Interviewer: A tyrosine on a loop of the target, a cyclin from Paramecium, meets two helices of our 66-residue minibinder at once. Here are the sequences.

Target: MSQIRLRPCEQDCNRTQESRLVKGISEILEQLIELAEGLDIKDSLFHSQKVPSITLENYMSRIVRYTKCSEECLVIAFIYLSRIQELNQELQLNRQSAHRLLFIAIVLAIKYQDDDIFKNDYYAKVGGITMWELNDMEEVFLELLDYKLFVQQDLYYLNLKKIKQSSRK

Starting binder: MDEKGKKVIRELFKKYKEIVKSEHKSYYAKEGIEKANEVIKDISEQDRKVFRILLDWFYELIEEEQ

Computed backbone of the complex, before any changes:
């Protein structure tokens, strides 16, 4: 008998809900990126020189797989992205900035929310960046957020609902 | 976070960048942690968690020398 088989455990419990969150967040971000098309591009620390070839959905899946973050971190990271844009209307969420912004939002959500965290050299490897880039982006992201990392429970569930509604499509 | 806390955390970011180039990382990292601890003892748990993110950078410098 073959020892290689499909991965059915990925369909159970937290993995099923996790996949729905990844799909929902990715869909919302893709729509926001489409709305930003045609705008003048401004360089920022989060702007990559070339559009990454990996999709936001697959990039997020890789981050979740290797960081083992709680599902709450995905919703919290999405809220951080909403907050940072609300506080910084000139910050561009576009094809060239979305991967880095999403990655840093998730890393900060993990560090704020989860008890067990990795060191920054590991997170940098997961994100495909240098540790110095990660440190710089963490500092700037915190400043742009005005250090507002706490997420109230009702805000959490409001955004969870929005994300789940998006993933049904 | 109030302005006093933000001033301290910005100062710690600047200090980290200087320390990482230093020959005496552990000594100066411990100094930075002590300064942060004076601020965090009287602030909310929510704000204390923000400081913890930066303090972990300093603790990594201490572990690096040991």
């Amino acid at each position: 008998m073959s020892q290689i088989r499909l991965r059915p455990c990925e369909q159970d419990c937290n993995r099923t809900q996790e996949s729905r969150l990844v799909k929902g967040i990715s869909e919302i971000l893709e729509q926001l990126i489409e709305l930003a098309e045609g705008l003048d591009i401004k360089d920022s620390l989060f702007h990559s020189q070339k559009v990454p070839s990996i999709t936001l959905e697959n990039y997020m899946s890789r981050i979740v797989r290797y960081t083992k973050c709680s599902e709450e971190c995905l919703v919290i990271a999405f809220i951080y992205l909403s907050r940072i844009q609300e506080l910084n209307q000139e910050l561009q969420l576009n094809r060239q900035s979305a991967h880095r912004l999403l990655f840093i939002a998730i890393v900060l959500a993990i560090k704020y929310q989860d008890d067990d965290i990795f060191k920054n050299d590991y997170y940098a490897k997961v994100g495909g960046i240098t540790m110095w880039e990660l440190n710089d982006m963490e500092e700037v992201f915190l400043e742009l957020l005005d250090y507002k990392l706490f997420v109230q429970q009702d805000l959490y569930y409001l955004n969870l609902k929005k994300i789940k509604q998006s993933s049904r499509k | 976070m109030d302005e006093k806390g933000k001033k301290v955390i910005r100062e710690l970011f600047k200090k980290y960048k200087e320390i990482v180039k230093s020959e005496h990382k552990s000594y100066y990292a411990k100094e930075g942690i002590e300064k942060a601890n004076e601020v965090i003892k009287d602030i909310s748990e929510q704000d204390r968690k923000v400081f913890r993110i930066l303090l972990d950078w300093f603790y990594e410098l201490i572990e690096e020398e040991q």

What surrounds that tyrosine?

Designer: Every structure and outcome here comes from computation, so effects on binding are inferred, never measured. The tyrosine is the target's Tyr147, part of a nonpolar patch with Leu108, Tyr112, Leu142, Leu149 and Phe150. Acidic residues, including Glu138, Glu139, Glu143 and Asp146, run alongside. The binder presents helices 1 and 3 to this surface. Residue numbers above 100 always belong to the target.

Interviewer: Take V50M. The binder's Val50, on helix 3, nestles against Tyr112, Tyr147 and Leu149. What does methionine do there?

Designer: The mutant is predicted to bind much worse. Met50 keeps Tyr147 and Leu149 and reaches Leu142, as does the binder's Phe13, but it loses Tyr112, and the binder's Glu60 leaves Lys119. The space probably suits a compact, branched side chain, with a longer one shifting the helix.

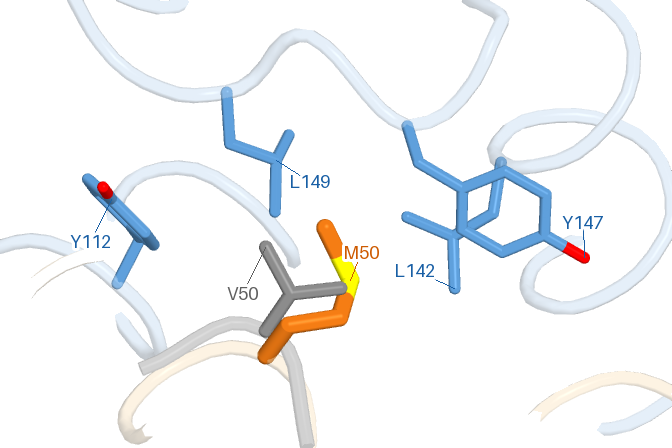
V50M beside the target's Tyr112, Leu142, Tyr147 and Leu149, with the old side chain gray, the new one orange and target residues blue. Only one of the repeated predictions is pictured each time, with dashes for its possible hydrogen bonds; the description keeps to bonds found in a majority of the models.

Interviewer: On helix 1, Arg10 forms a salt bridge with Glu143. How does R10L fare?

Designer: It is predicted to be severely damaging. The mutant cannot be placed reliably on the target, so there are no new contacts to describe. Leucine has no charge to offer Glu143, which suggests that this pairing helps anchor the helix.

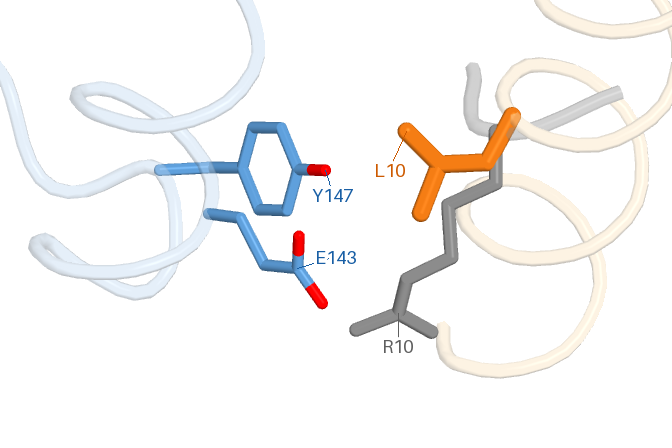
R10L, shown with the target's Glu143 and Tyr147.

Interviewer: Its neighbor Ile9 leans on Tyr147. What about I9F?

Designer: Binding is predicted to be worse. Phe9 touches both Tyr147 and Leu142, and helix 1 picks up other contacts, including a salt bridge from Lys17 to Asp136. On helix 3, however, Val50 loses Tyr147 and Trp57 loses Asn135. The rigid ring may favor one helix at the other's expense.

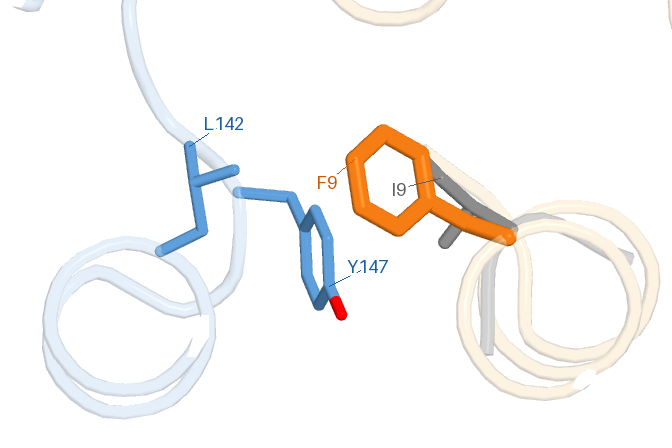
I9F with Leu142 and Tyr147 of the target.

Interviewer: Glu60, toward the end of helix 3, rests against Lys119. E60K reverses its charge.

Designer: That mutation is predicted to be damaging. Lys60 makes a salt bridge with Asp121 but gives up Lys119. An acid may simply be a better neighbor for that target lysine, and the new pairing does not appear to compensate.

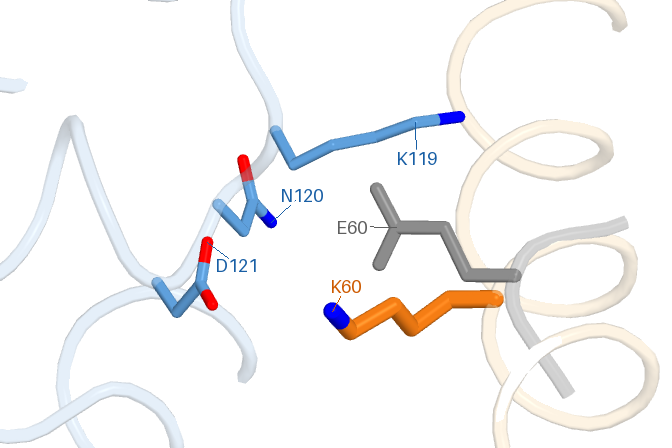
E60K near the target's Lys119, Asn120 and Asp121.

Interviewer: Arg52, also on helix 3, only grazes Lys111 and Tyr112. What happens with R52K?

Designer: This mutant is predicted to bind better, and it becomes the current lead. Lys52 keeps the positive charge and just brushes Ile117. Such faint contacts don't explain the gain.

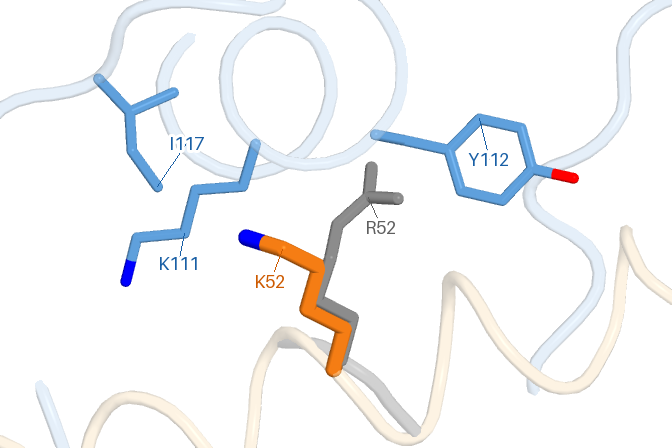
R52K alongside the target's Lys111, Tyr112 and Ile117.

Interviewer: On that background, consider E60D with E63G. Glu60 lies against Lys119, and Glu63 forms a salt bridge with it.

Designer: Together they are predicted to be damaging. Asp60 still touches Lys119, while Gly63 has no lasting contact. The lost salt bridge, the shorter acid or glycine's tendency to loosen a helix could each contribute, and this mutant can't separate them.

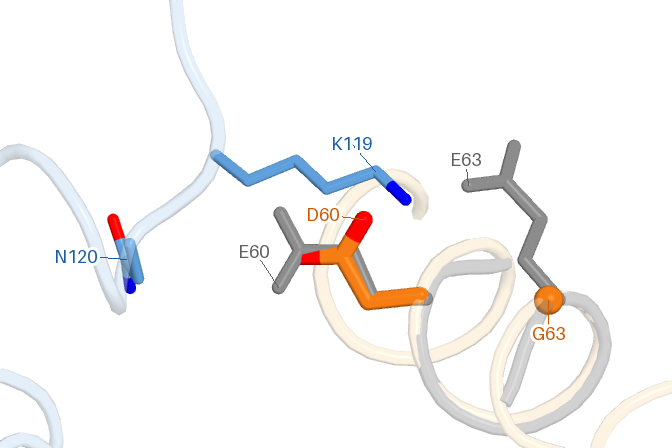
E60D and E63G, with the target's Lys119 and Asn120.

Interviewer: Lys49 on helix 3 lies along Tyr112 and hydrogen-bonds to its backbone. How does K49W compare?

Designer: It is predicted to bind worse than the current lead. Trp49 spreads over Tyr112, Leu149 and the target's own Met1 and Gln3, but its backbone hydrogen bond is gone. The binder's Gln46 also loses its bond to Tyr112, and Ile53 loses Leu108. The bulky ring seems to unsettle a close fit.

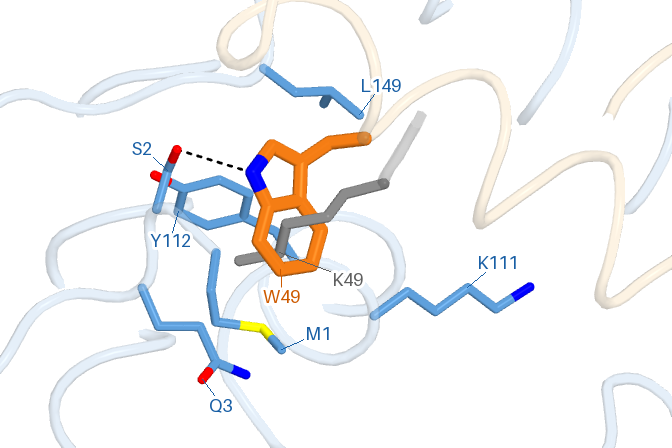
K49W among the target's Met1, Ser2, Gln3, Lys111, Tyr112 and Leu149.

Interviewer: Back to Glu60 and its contact with Lys119. What does E60M do?

Designer: Weaker binding is predicted. Met60 stays on Lys119 and adds Asp121 and Met131, yet touching more of the target brings no benefit. As with lysine at this position, losing the negative charge is a plausible cause. The aspartate mutant can't settle that, since it carries a second mutation.

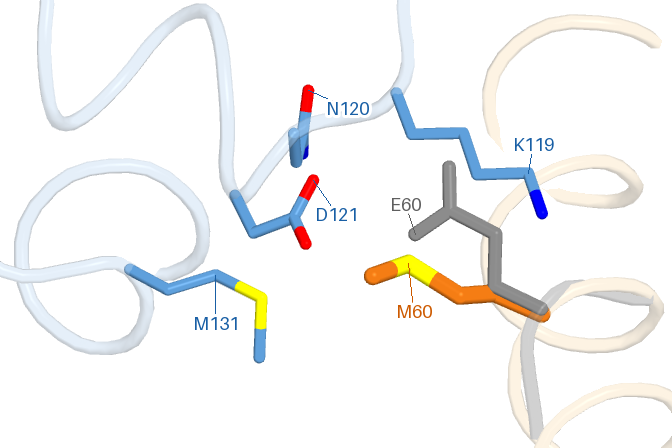
E60M with the target's Lys119, Asn120, Asp121 and Met131.

Interviewer: Ile53, in the middle of helix 3, sits against Leu108 and Lys111. And I53T?

Designer: The mutation is predicted to be highly damaging. Thr53 trades both partners for Glu138, to which it hydrogen-bonds. The binder's Trp57 gains a hydrogen bond to Asn135 and its Met1 reaches Tyr147, but Gln46 loses its bond to Tyr112 and Glu60 leaves Lys119. Threonine is probably too small and polar to cover Leu108 and the hydrocarbon stem of Lys111.

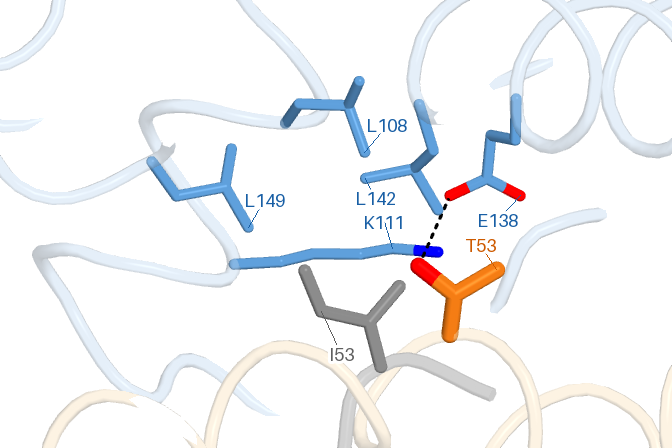
I53T surrounded by the target's Leu108, Lys111, Glu138, Leu142 and Leu149.

Interviewer: Now I9M with W57R. Ile9 contacts Tyr147, while Trp57 on helix 3 lies over Asn135 and Glu138 and hydrogen-bonds to the latter.

Designer: The pair is predicted to be advantageous, and both mutations join Lys52 in the current lead. Met9 keeps Tyr147, which the binder's Met1 now touches too. Arg57 stays against Asn135, hydrogen-bonds to its backbone and forms a salt bridge with Glu138. Arginine plausibly suits this acidic surface, and flexible methionine may fit where phenylalanine is awkward. Neither mutation appears alone, so neither can take the credit.

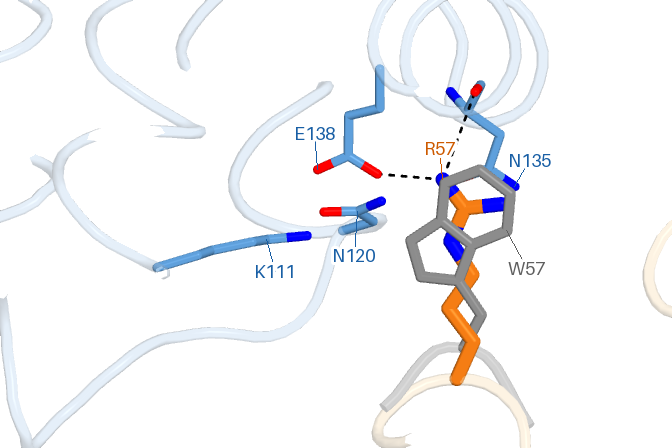
W57R with the target's Lys111, Asn120, Asn135 and Glu138.

Interviewer: What of M9P with E45P? Met9 rests on Tyr147, and Glu45 on helix 3 has no stable partner on the target.

Designer: Far worse binding is predicted, and no trustworthy bound arrangement emerges. Proline lacks the backbone hydrogen that a helix uses for bonding, so these mutations may distort both binding helices. How much each contributes is unknown.

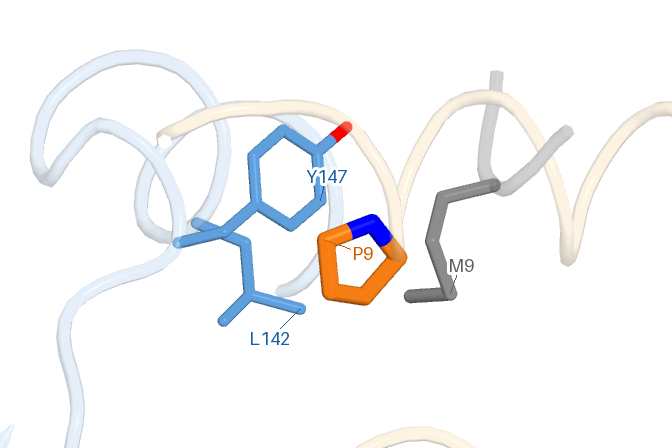
M9P, with the mutant overlaid on the earlier design's pose, near the target's Leu142 and Tyr147.

Interviewer: Glu65, near the binder's end, makes no persistent contact with the target. How about E65A?

Designer: It is predicted to be tolerated, with essentially no change, so the current lead stands. Ala65 doesn't engage the target either, which probably explains why the charge is dispensable.

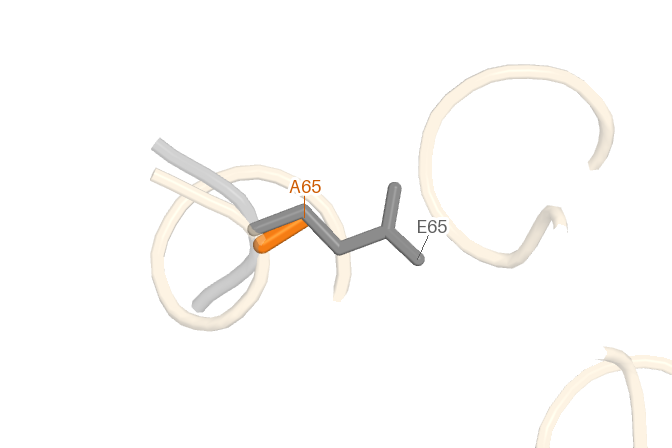
E65A, with no target residue near enough to draw.

Interviewer: Gln46 on helix 3 has a backbone hydrogen bond with Tyr112 and touches Phe150. What does Q46K bring?

Designer: The mutant is predicted to bind about as well as the current lead, and it isn't carried forward. Lys46 preserves both interactions. Either long, polar side chain appears able to do this job.

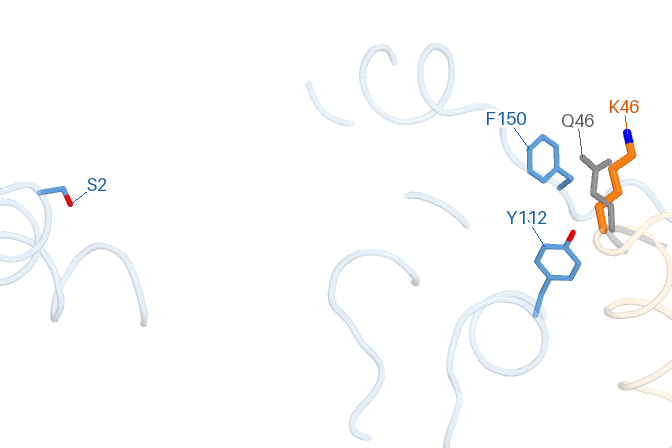
Q46K beside the target's Ser2, Tyr112 and Phe150.

Interviewer: Next door, Glu45 has no regular contact with the target. What about E45K?

Designer: The reversal is predicted to be neutral, and Glu45 stays. Lys45 finds no lasting partner either, so charge seems to matter little here.

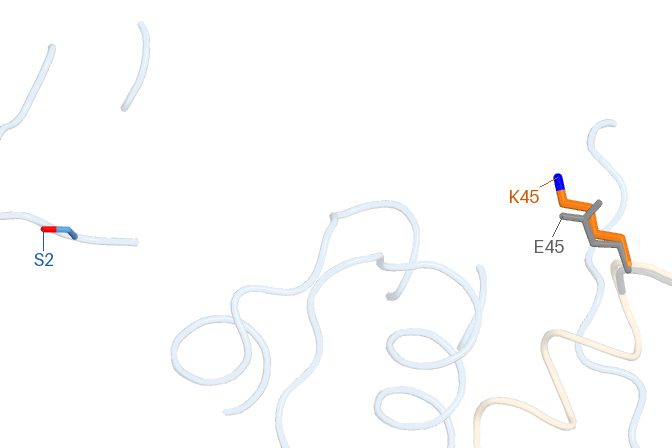
E45K with the target's Ser2.

Interviewer: In the current lead, Glu63 no longer holds steadily to Lys119 or anything else on the target. Does E63D matter?

Designer: Predicted binding is about the same, and the mutation isn't kept. Asp63 also stays free of the target, so shortening the acid probably has little to disrupt.

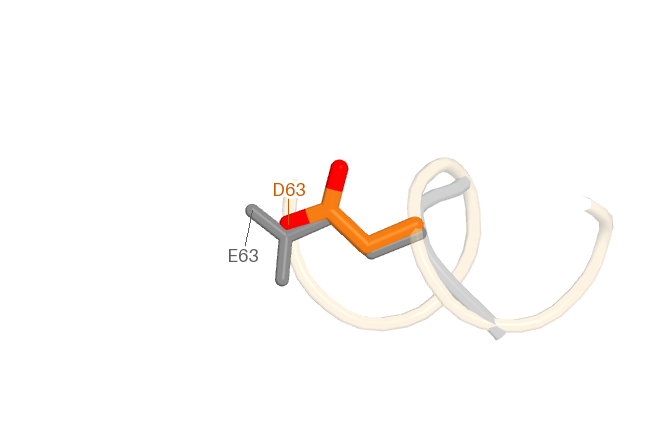
E63D, where no target residue lies within drawing range.

Interviewer: Lys6 on helix 1 forms a salt bridge with Asp146 and lies against Tyr147. How does K6Y turn out?

Designer: A large loss of binding is predicted. Tyr6 keeps Tyr147 and hydrogen-bonds to the backbone of Asp146, but the salt bridge disappears. The binder's Arg10 comes against Tyr147 while its Met1 drops away. Lysine likely fits because it supplies both a nonpolar stem for the ring and a positive tip for the acid.

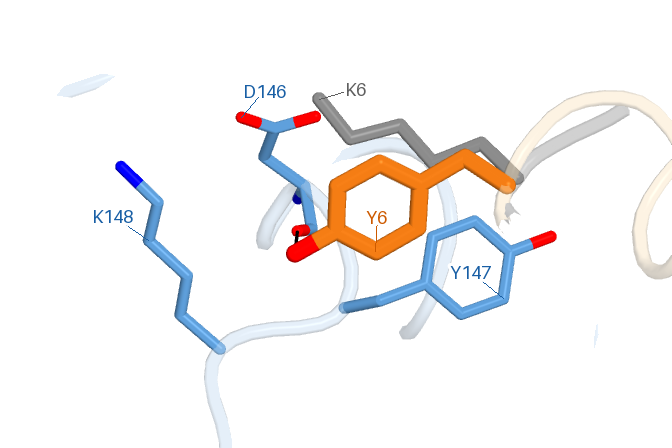
K6Y with the target's Asp146, Tyr147 and Lys148.

Interviewer: Lys4 is on the same helix, without a consistent target contact. And K4E?

Designer: That is predicted to be tolerated, leaving the current lead unchanged. Glu4 likewise stays off the target. Positive charge on this helix seems to count mainly where it meets an acid.

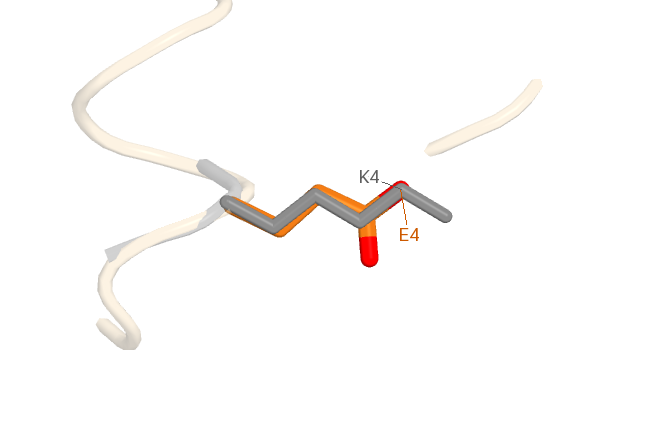
K4E, with no target residue close enough to show.

Interviewer: Consider Q46K together with E64D. Gln46 engages Tyr112 and Phe150, while Glu64, late in helix 3, has no settled contact.

Designer: The combination is predicted to make no real difference, and neither mutation is retained. Lys46 again keeps its interactions, and Asp64 only skims Lys119, apparently too lightly to matter.

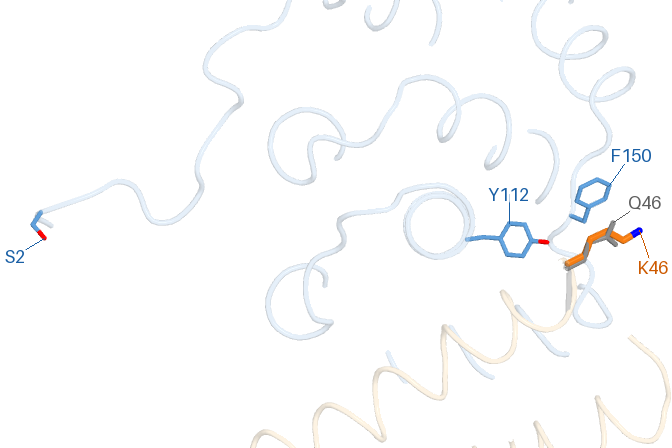
Q46K in the double mutant, with the target's Ser2, Tyr112 and Phe150.

Interviewer: Which design comes out best overall?

Designer: The one carrying I9M, R52K and W57R. It is predicted to bind better than the starting binder, and its interface is modelled with confidence.

Final binder: MDEKGKKVMRELFKKYKEIVKSEHKSYYAKEGIEKANEVIKDISEQDRKVFKILLDRFYELIEEEQ

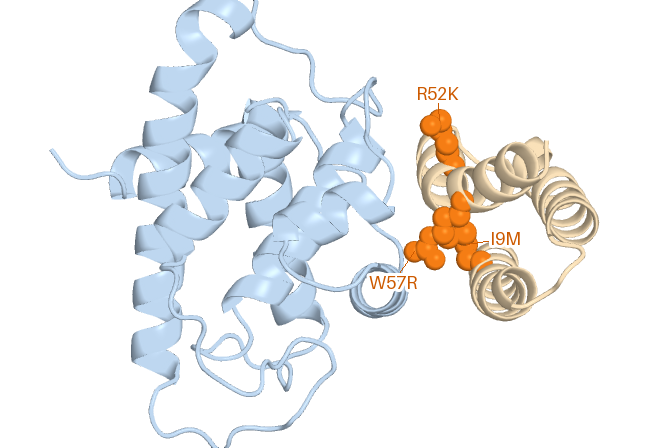
The whole final complex, with the target pale blue, the binder pale orange and side chains that differ from the start as orange spheres.

Interviewer: So what does this target want from a binder?

Designer: The predictions favor a snug nonpolar center flanked by matched charges. At the center, that means compact Val50 against Tyr112, Tyr147 and Leu149, and Ile53 against Leu108 and Lys111. On helix 1, they favor Lys6 for Asp146 and Arg10 for Glu143. Phe13 on Glu139 and Leu142, and Lys17 paired with Glu139, also belong to the interface, though no mutant probes them.

Along helix 3, they favor glutamine or lysine at 46, Lys49 bonded to the backbone of Tyr112, Lys52 at the margin and Glu60 beside Lys119. Arg57 facing Glu138 and Met9 on Tyr147 are favored as a pair. Positions 4, 45 and 63 to 65 appear to accept some variation.

The predictions argue against aromatic rings at 6, 9 or 49, a longer side chain at 50, a small polar one at 53, removing the charge at 10 or 60, and prolines in the binding helices. Above all, they discourage chasing extra contacts that displace the existing fit.